The target is a glyoxalase from Actinomycetes, and the chain shown may be only one domain of it. The binder is a 121-residue nanobody, numbered here straight along the chain rather than by an antibody scheme. Every structure and every effect on binding described below was computed with a structure-prediction model, not measured.

Target sequence: MPAITSRDVAAAEALYCGILGLEVAMRDEDSGFRMLRSPSNPSAQLVINDDGAVALPPGLVIDVGEAGEVDRVHASVSGMGLPVVDALSTRDWGIRRFSFVDTQGVCVTVVAHESPAERSPEAN

Starting nanobody: QVQLQESGGGLVQAGGSLRLSCAASGRTSNLNMMGWYRQAPGKERELVATILRTLIAFYADSVRGRFTIARDNAKNTVYLQMNSLNPEDTAVYYCNALKAISGHYYVKWYWGQGTQVTVSS

In the starting model, the long CDR3 did most of the work. The binder's Tyr105 and Val107 paired backbone to backbone with the target's Leu56 and Val54. Tyr105 also reached Asp86, Arg97 and Ser99, while Tyr106 sat against Phe33, Val47, Val54 and Ala55. Lys108 formed a salt bridge with the target's Asp50. CDR2 lay over the target's Met80, helped by Leu52, Thr54, Ile56 and Phe58, and CDR1 added Asn32 and Met33 near Pro83. The surface is therefore mixed: greasy patches, exposed backbone, and an acidic stretch that includes Asp30, Asp50 and Asp51.

## Step 1: F58V

This substitution trimmed a large aromatic side chain in CDR2 to a small aliphatic one. It scored level with the starting design, which stayed the current lead. Phe58 had touched the target's Met80 and Thr103; Val58 kept only Thr103. Elsewhere, the binder's Lys99 gained a contact with Ser31. The smaller side chain probably gave up some greasy contact, but at this edge of the interface the predicted cost was negligible.

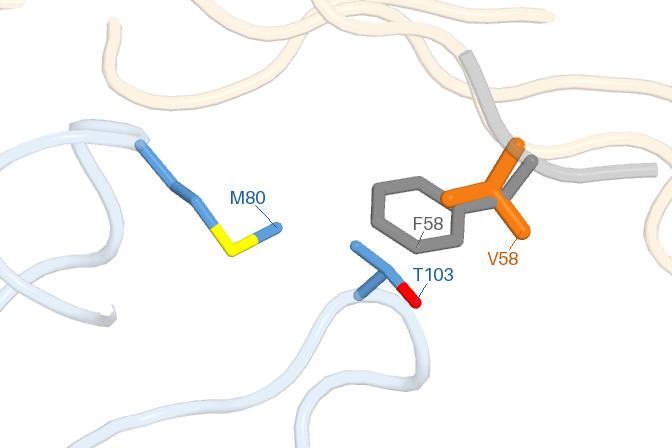
F58V in close-up, with the old side chain in gray, the new one in orange, and the target's Met80 and Thr103 in blue. Each close-up shows one of several predicted models, with close polar atoms joined by dashes; the text counts only contacts that most of the models share.

## Step 2: I56N

Here a greasy CDR2 residue became a polar one. The variant ranked about even with the current lead, so the starting design was kept. Ile56 had rested against the target's Met80, whereas the Asn56 side chain hydrogen-bonded to that residue's backbone. CDR3 shifted its contacts too: Lys108 lost its salt bridge with Asp50 and its bond to the backbone of Ser31, but gained one to the backbone of Asp51, and His104 paired backbone to backbone with Val85. A plausible reading is that one kind of contact with Met80 stood in for another.

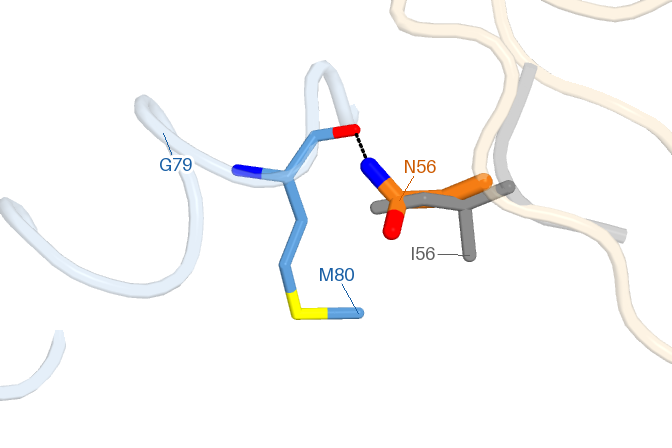
I56N in close-up, with the target's Gly79 and Met80.

## Step 3: L52F

Leu52, also in CDR2, was replaced by the bulkier, aromatic Phe. The variant was expected to be a weaker binder than the current lead and was not carried forward. Leu52 had nestled against the target's Met80 and Leu82. With Phe52, the model could not settle on a reliable arrangement, so there are no new contacts to interpret. Both side chains are greasy, so size or shape is the likelier problem, though that is only an inference.

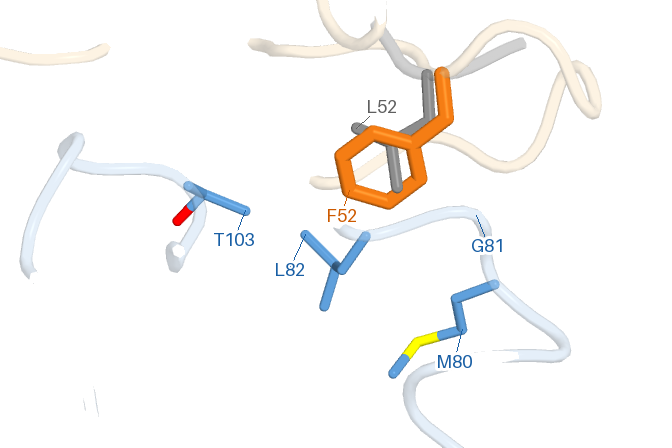
L52F in close-up, with the target's Met80, Gly81, Leu82 and Thr103.

## Step 4: V107K

This substitution put a long, charged side chain in the middle of CDR3. It ranked far below the current lead, and the starting design stayed in place. Val107 had paired with the backbone of the target's Val54 while its side chain lay against Leu56 and Val101. The lysine variant gave no dependable pose. A positive charge is a poor match for those two greasy neighbors, which probably accounts for much of the predicted loss.

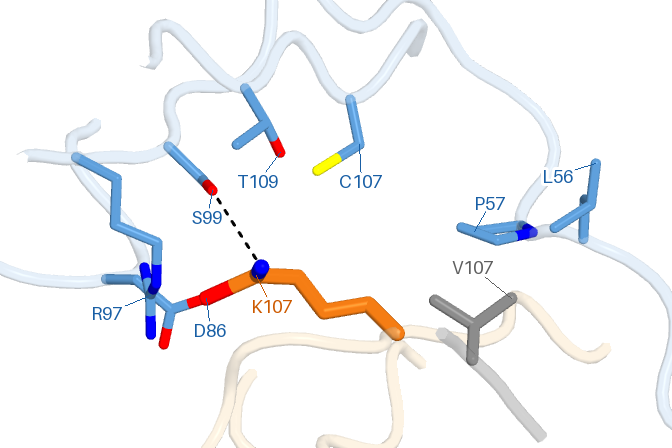
V107K in close-up, with the target's Leu56, Pro57, Asp86, Arg97, Ser99, Cys107 and Thr109.

## Step 5: Y106F

Next door, Tyr106 lost only its hydroxyl group. The substitution was predicted to strengthen binding, and Y106F became the current lead. Phe106 kept the tyrosine's neighbors, Phe33, Val47, Val54 and Ala55, and added the target's Met1, Ala3 and Ala53. Lys108 lost its salt bridge with Asp50 and its bond to the backbone of Ser31, while the Gln1 side chain picked up the backbone of Asp50 and His104 paired with the backbone of Val85. The likely reason for the gain is that a fully greasy ring suits this mostly greasy pocket better than one carrying a polar group.

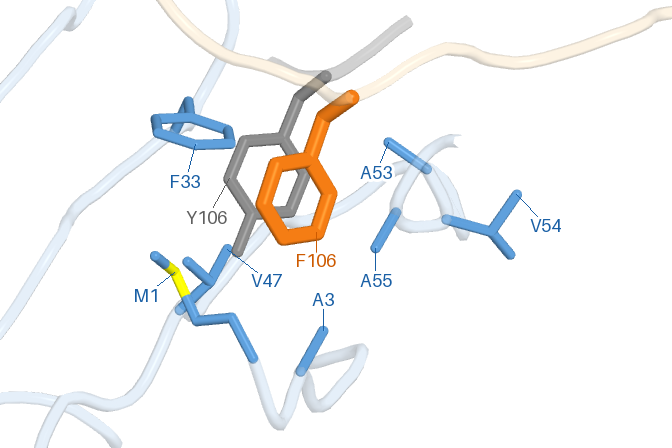
Y106F in close-up, with the target's Met1, Ala3, Phe33, Val47, Ala53, Val54 and Ala55.

## Step 6: G103Y

Gly103, in CDR3, was given a large aromatic side chain. By the score the result was inferior to the current lead, so Y106F was retained. The glycine had made only slight contact with the target's Val84 and Val85, and Tyr103 did find a new partner in Phe33. Other contacts went missing, however: Arg27's salt bridge with Asp50, Gln1's bond to the backbone of Asp50, and Met33's contact with Val101. Perhaps the added bulk disturbed its surroundings, so that one new aromatic contact did not pay for the rest.

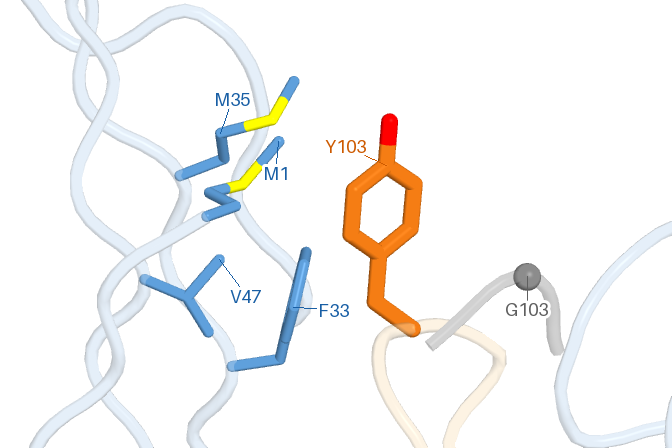
G103Y in close-up, with the old binder laid onto the new pose and the target's Phe33, Val47, Met1 and Met35 drawn.

## Step 7: H104Y

At the neighboring position, His104 was swapped for Tyr. This scored below the current lead, and Y106F was kept again. Tyr104 held the same side-chain neighbors as the histidine, the target's Met26, Phe33 and Met35, but the backbone pairing with Val85 disappeared. Arg27 also lost its salt bridge with Asp50, and Tyr110 its hydrogen bond to Asp51, although Gln1 now reached the Asp50 side chain. The ring was accommodated, then; the predicted loss more likely came from the polar contacts around it.

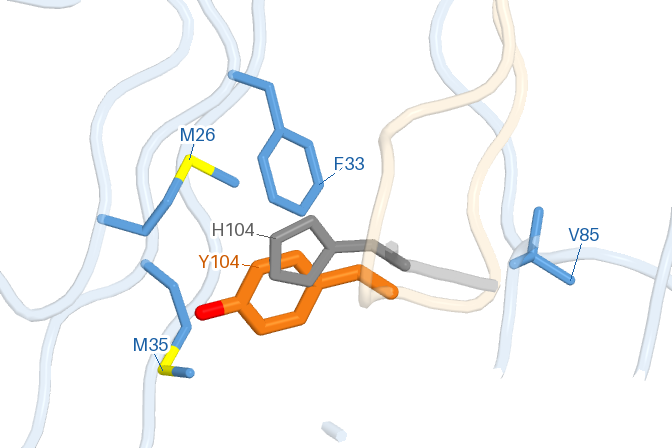
H104Y in close-up, with the target's Met26, Phe33, Met35 and Val85.

## Step 8: N32I + T54W

Two substitutions were made together, N32I in CDR1 and T54W in CDR2. The pair was predicted to weaken binding badly, and the current lead did not change. Asn32 had sat against the target's Pro83, while Thr54 had touched Met80 and hydrogen-bonded to its backbone. Neither new side chain could be placed with confidence. Tryptophan is far bulkier than threonine and may not have fitted, but this double change cannot show which substitution did the damage.

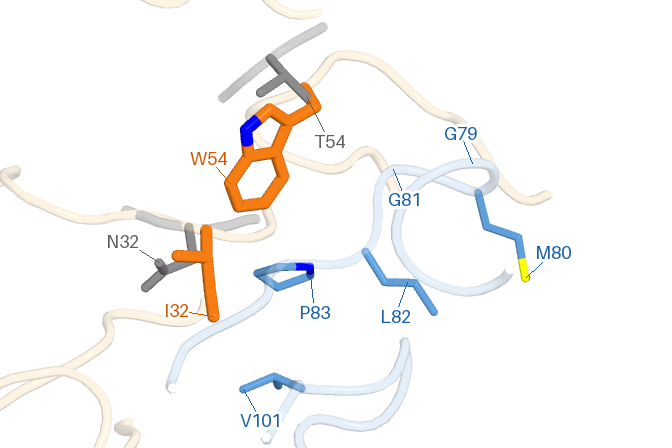
N32I + T54W in close-up, with the target's Gly79, Met80, Gly81, Leu82, Pro83 and Val101.

## Step 9: I101S

Ile101, in CDR3, became the small, polar Ser. The variant ranked far lower than the current lead, which remained Y106F. The isoleucine had leaned on the target's Phe33, and no trustworthy pose emerged for the serine version. Serine offers much less greasy surface to an aromatic partner, a reasonable explanation for the direction of the change. The size of the drop is more than that single contact would suggest.

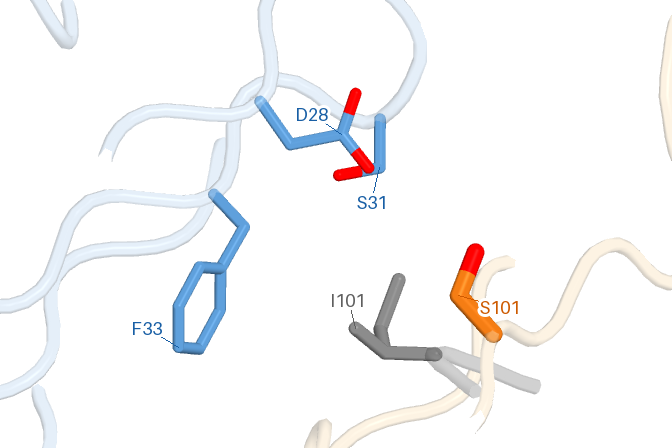
I101S in close-up, with the target's Asp28, Ser31 and Phe33.

## Step 10: T54I

Thr54 was changed again, this time alone and to a greasy side chain only a little larger. It was expected to be a much weaker binder, so Y106F continued as the current lead. In that lead, the Thr54 side chain hydrogen-bonded to the backbone of the target's Met80 and also touched the residue itself. The model lost confidence in the placement of Ile54. Isoleucine has no polar side-chain group with which to replace that hydrogen bond, which probably mattered here.

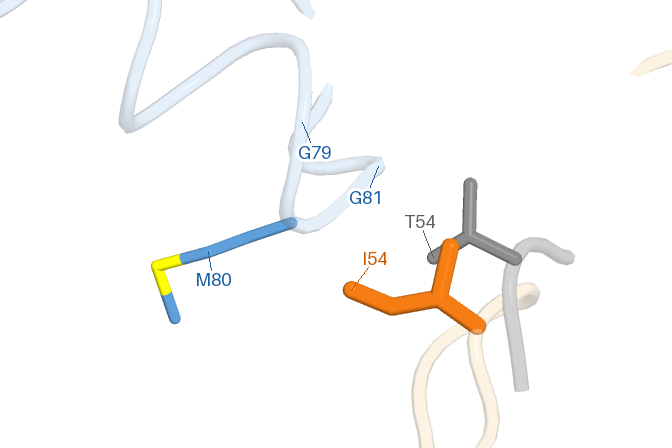
T54I in close-up, with the target's Gly79, Met80 and Gly81.

## Step 11: V107P + Y110N

This step paired V107P with Y110N, both in CDR3. Together they scored far below the current lead and were dropped. Val107 had paired with the backbone of the target's Val54 and lain against Leu56, while Tyr110 had both touched and hydrogen-bonded to Asp51. No reliable pose was obtained for the double variant. Proline is rigid and often disrupts paired backbone, so it is a natural suspect, but Y110N was never tested separately.

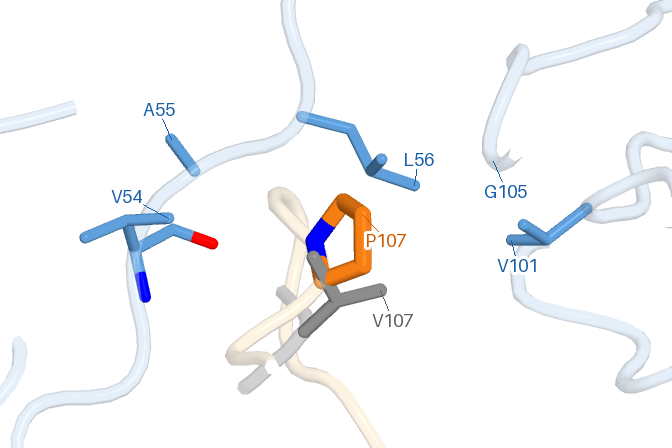
V107P in close-up, with the variant laid onto the earlier design's pose and the target's Val54, Ala55, Leu56, Val101 and Gly105 drawn.

## Step 12: Y105K + V107P

Here V107P returned alongside Y105K. The combination was far inferior by the score, and Y106F stayed in front. Tyr105 was among the best-connected residues in the binder: it paired with the backbone of the target's Leu56, lay against Val85, Asp86, Ser99 and Cys107, and hydrogen-bonded to Asp86, Arg97 and Ser99. The altered loop had no dependable placement. Lysine lacks the aromatic ring and would bring a positive charge close to Arg97, but the share of the loss due to each substitution is unknown.

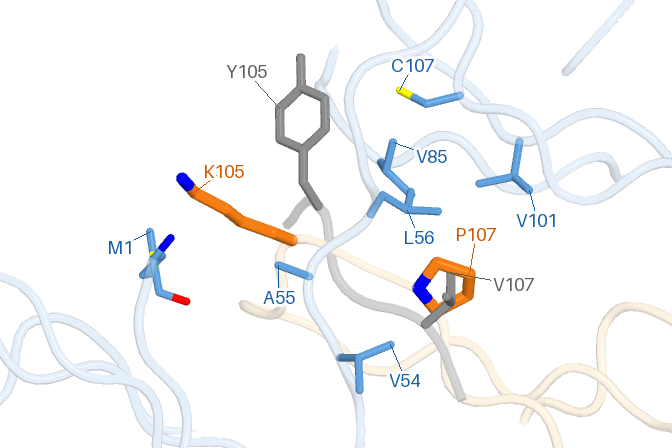
Y105K + V107P in close-up, with the variant laid onto the earlier design's pose and the target's Met1, Val54, Ala55, Leu56, Val85, Val101 and Cys107 drawn.

## Step 13: N30K + K108T

N30K, in CDR1, was combined with K108T, in CDR3. The pair ranked higher than Y106F alone and became the current lead. Asn30 had made no steady contact, whereas Lys30 formed a salt bridge with the target's Asp30. At position 108, lysine had touched Asp51 and Ala53; threonine stayed beside Asp51 and its side chain hydrogen-bonded to the backbone of Ala53. The new pairing of opposite charges is a plausible contributor, but the two substitutions were not separated, so neither can claim the predicted gain.

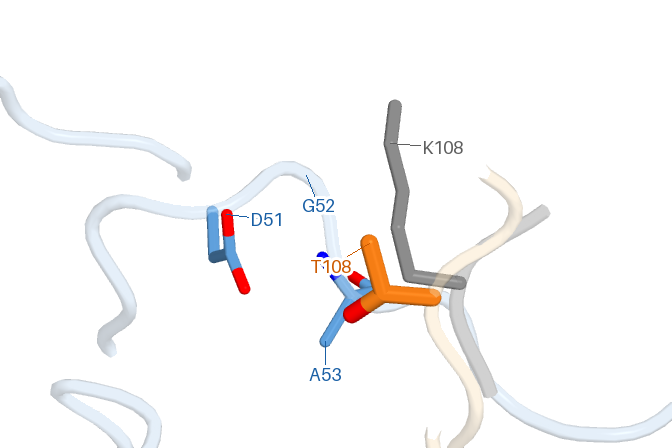
K108T in close-up, with the target's Asp51, Gly52 and Ala53.

## Step 14: T108E

The new Thr108 was then replaced by the negatively charged Glu. Binding was predicted to weaken greatly, so the lead with N30K + K108T was kept. Thr108 had sat beside the target's Asp51 and bonded to the backbone of Ala53; with Glu108, the model gave no firm pose. Placing a negative charge next to an aspartate invites repulsion, the simplest likely explanation.

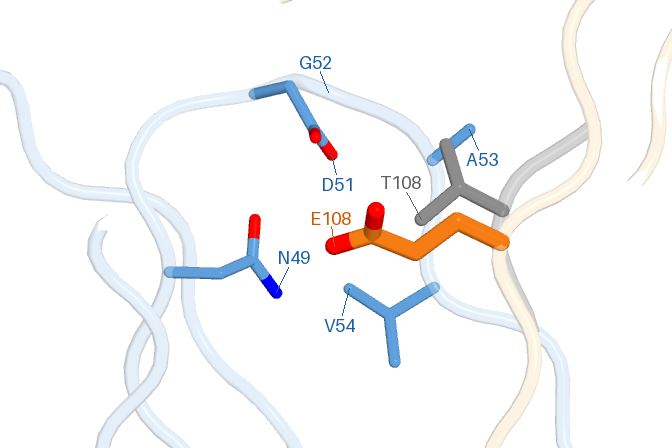
T108E in close-up, with the target's Asn49, Asp51, Gly52, Ala53 and Val54.

## Step 15: K99L

Lys99, near the start of CDR3, was exchanged for the uncharged, greasy Leu. The variant ranked lower than the current lead and was set aside. In that lead, Lys99 formed a salt bridge with the target's Asp51. Leu99 could not, and kept only a glancing contact with Ser31. Losing a positive charge beside this acidic stretch probably explains the predicted decline.

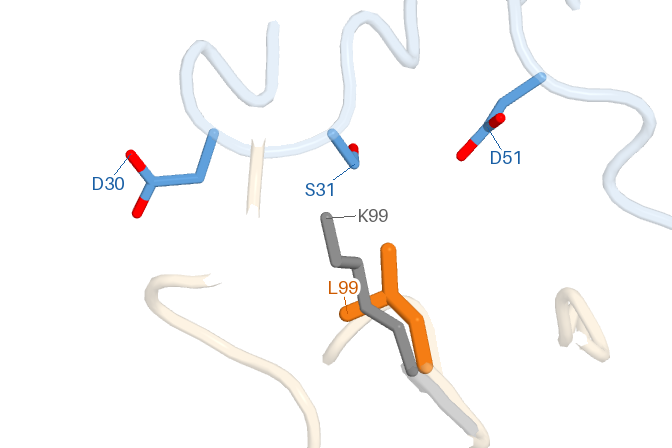
K99L in close-up, with the target's Asp30, Ser31 and Asp51.

## Step 16: F106K + V107L

Two adjacent CDR3 residues changed at once, F106K and V107L. The double variant was expected to bind far more weakly than the current lead, which was left as it was. Phe106 had filled the space among the target's Met1, Phe33, Val47, Ala53, Val54 and Ala55, and Val107 had paired with Val54 while touching Leu56. Neither replacement had a confident position. A charged lysine is ill suited to such greasy surroundings, but the contribution of V107L remains open.

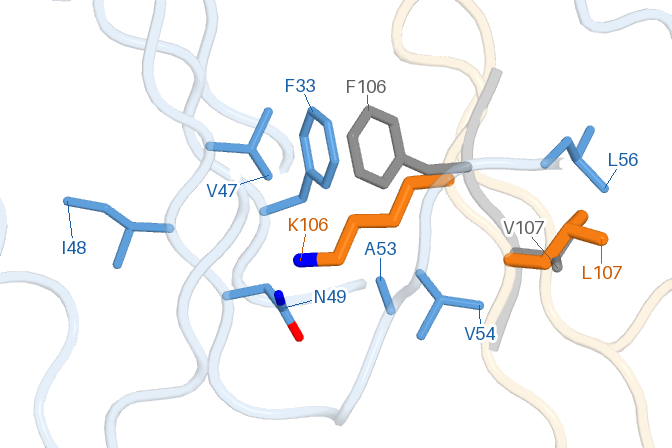
F106K + V107L in close-up, with the variant laid onto the earlier design's pose and the target's Phe33, Val47, Ile48, Asn49, Ala53, Val54 and Leu56 drawn.

## Step 17: K99R

Position 99 was revisited, with Lys exchanged for Arg. This was superior by the score and became the current lead. The contacts do not readily explain why: the lysine's salt bridge with the target's Asp51 was gone, and Arg99 only grazed Asp30, Ser31 and Asp51. Arg does keep the positive charge near those two aspartates, which may help, but the source of the predicted improvement is uncertain.

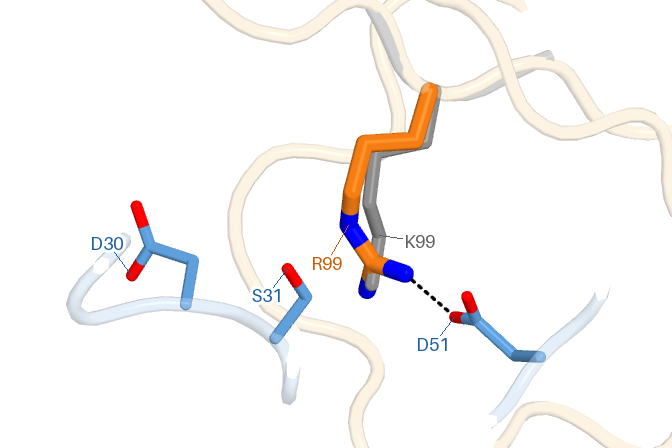
K99R in close-up, with the target's Asp30, Ser31 and Asp51.

## The final design

The best design overall carried N30K, K99R, Y106F and K108T. It ranked far above the starting nanobody, with moderate confidence in its modelled interface.

Final nanobody: QVQLQESGGGLVQAGGSLRLSCAASGRTSKLNMMGWYRQAPGKERELVATILRTLIAFYADSVRGRFTIARDNAKNTVYLQMNSLNPEDTAVYYCNALRAISGHYFVTWYWGQGTQVTVSS

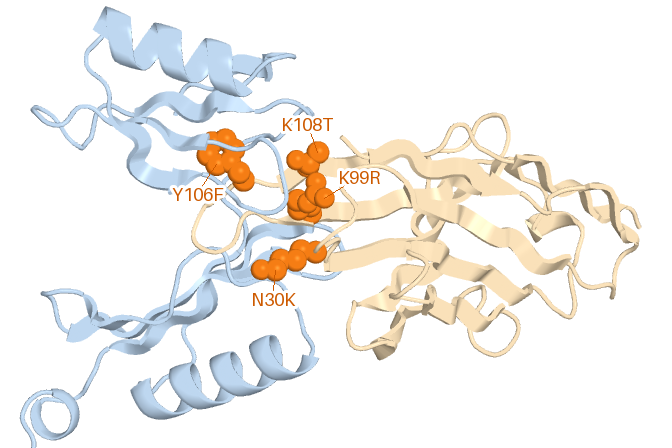
The whole final complex, with the target in pale blue, the binder in pale orange, and the side chains that differ from the start as orange spheres.

## What this target wants from a binder

The predictions favor a CDR3 that pairs with the target's backbone at Val54 and Leu56 and fills the greasy space beside them. Position 106 wants a purely greasy aromatic: Phe outranked Tyr, and the pair containing Lys did very poorly. Val107 is best left alone. Lys failed there by itself, while Pro and Leu failed only in combinations, so the case against those two is weaker. Tyr105 has many contacts worth keeping, though it too was tested only in a pair. Ile101 should stay greasy, and Gly103 and His104 were both better than Tyr.

In CDR2, Thr54 deserves protection for its small size and its hydrogen bond to the backbone of Met80. Leu52 was preferred to Phe, while positions 56 and 58 tolerated the changes tried and offer some freedom.

Near the target's Asp30, Asp50 and Asp51, the predictions favor positive or neutral polar side chains over negative ones. Position 99 favors a positive charge, Arg above Lys, with Leu worse. Position 108 accepted Thr but not Glu. Lys30 looks useful for its salt bridge with Asp30, although its benefit was never separated from that of Thr108. Above all, avoid charge in the greasy center, negative charge beside the aspartates, and proline where the backbones pair.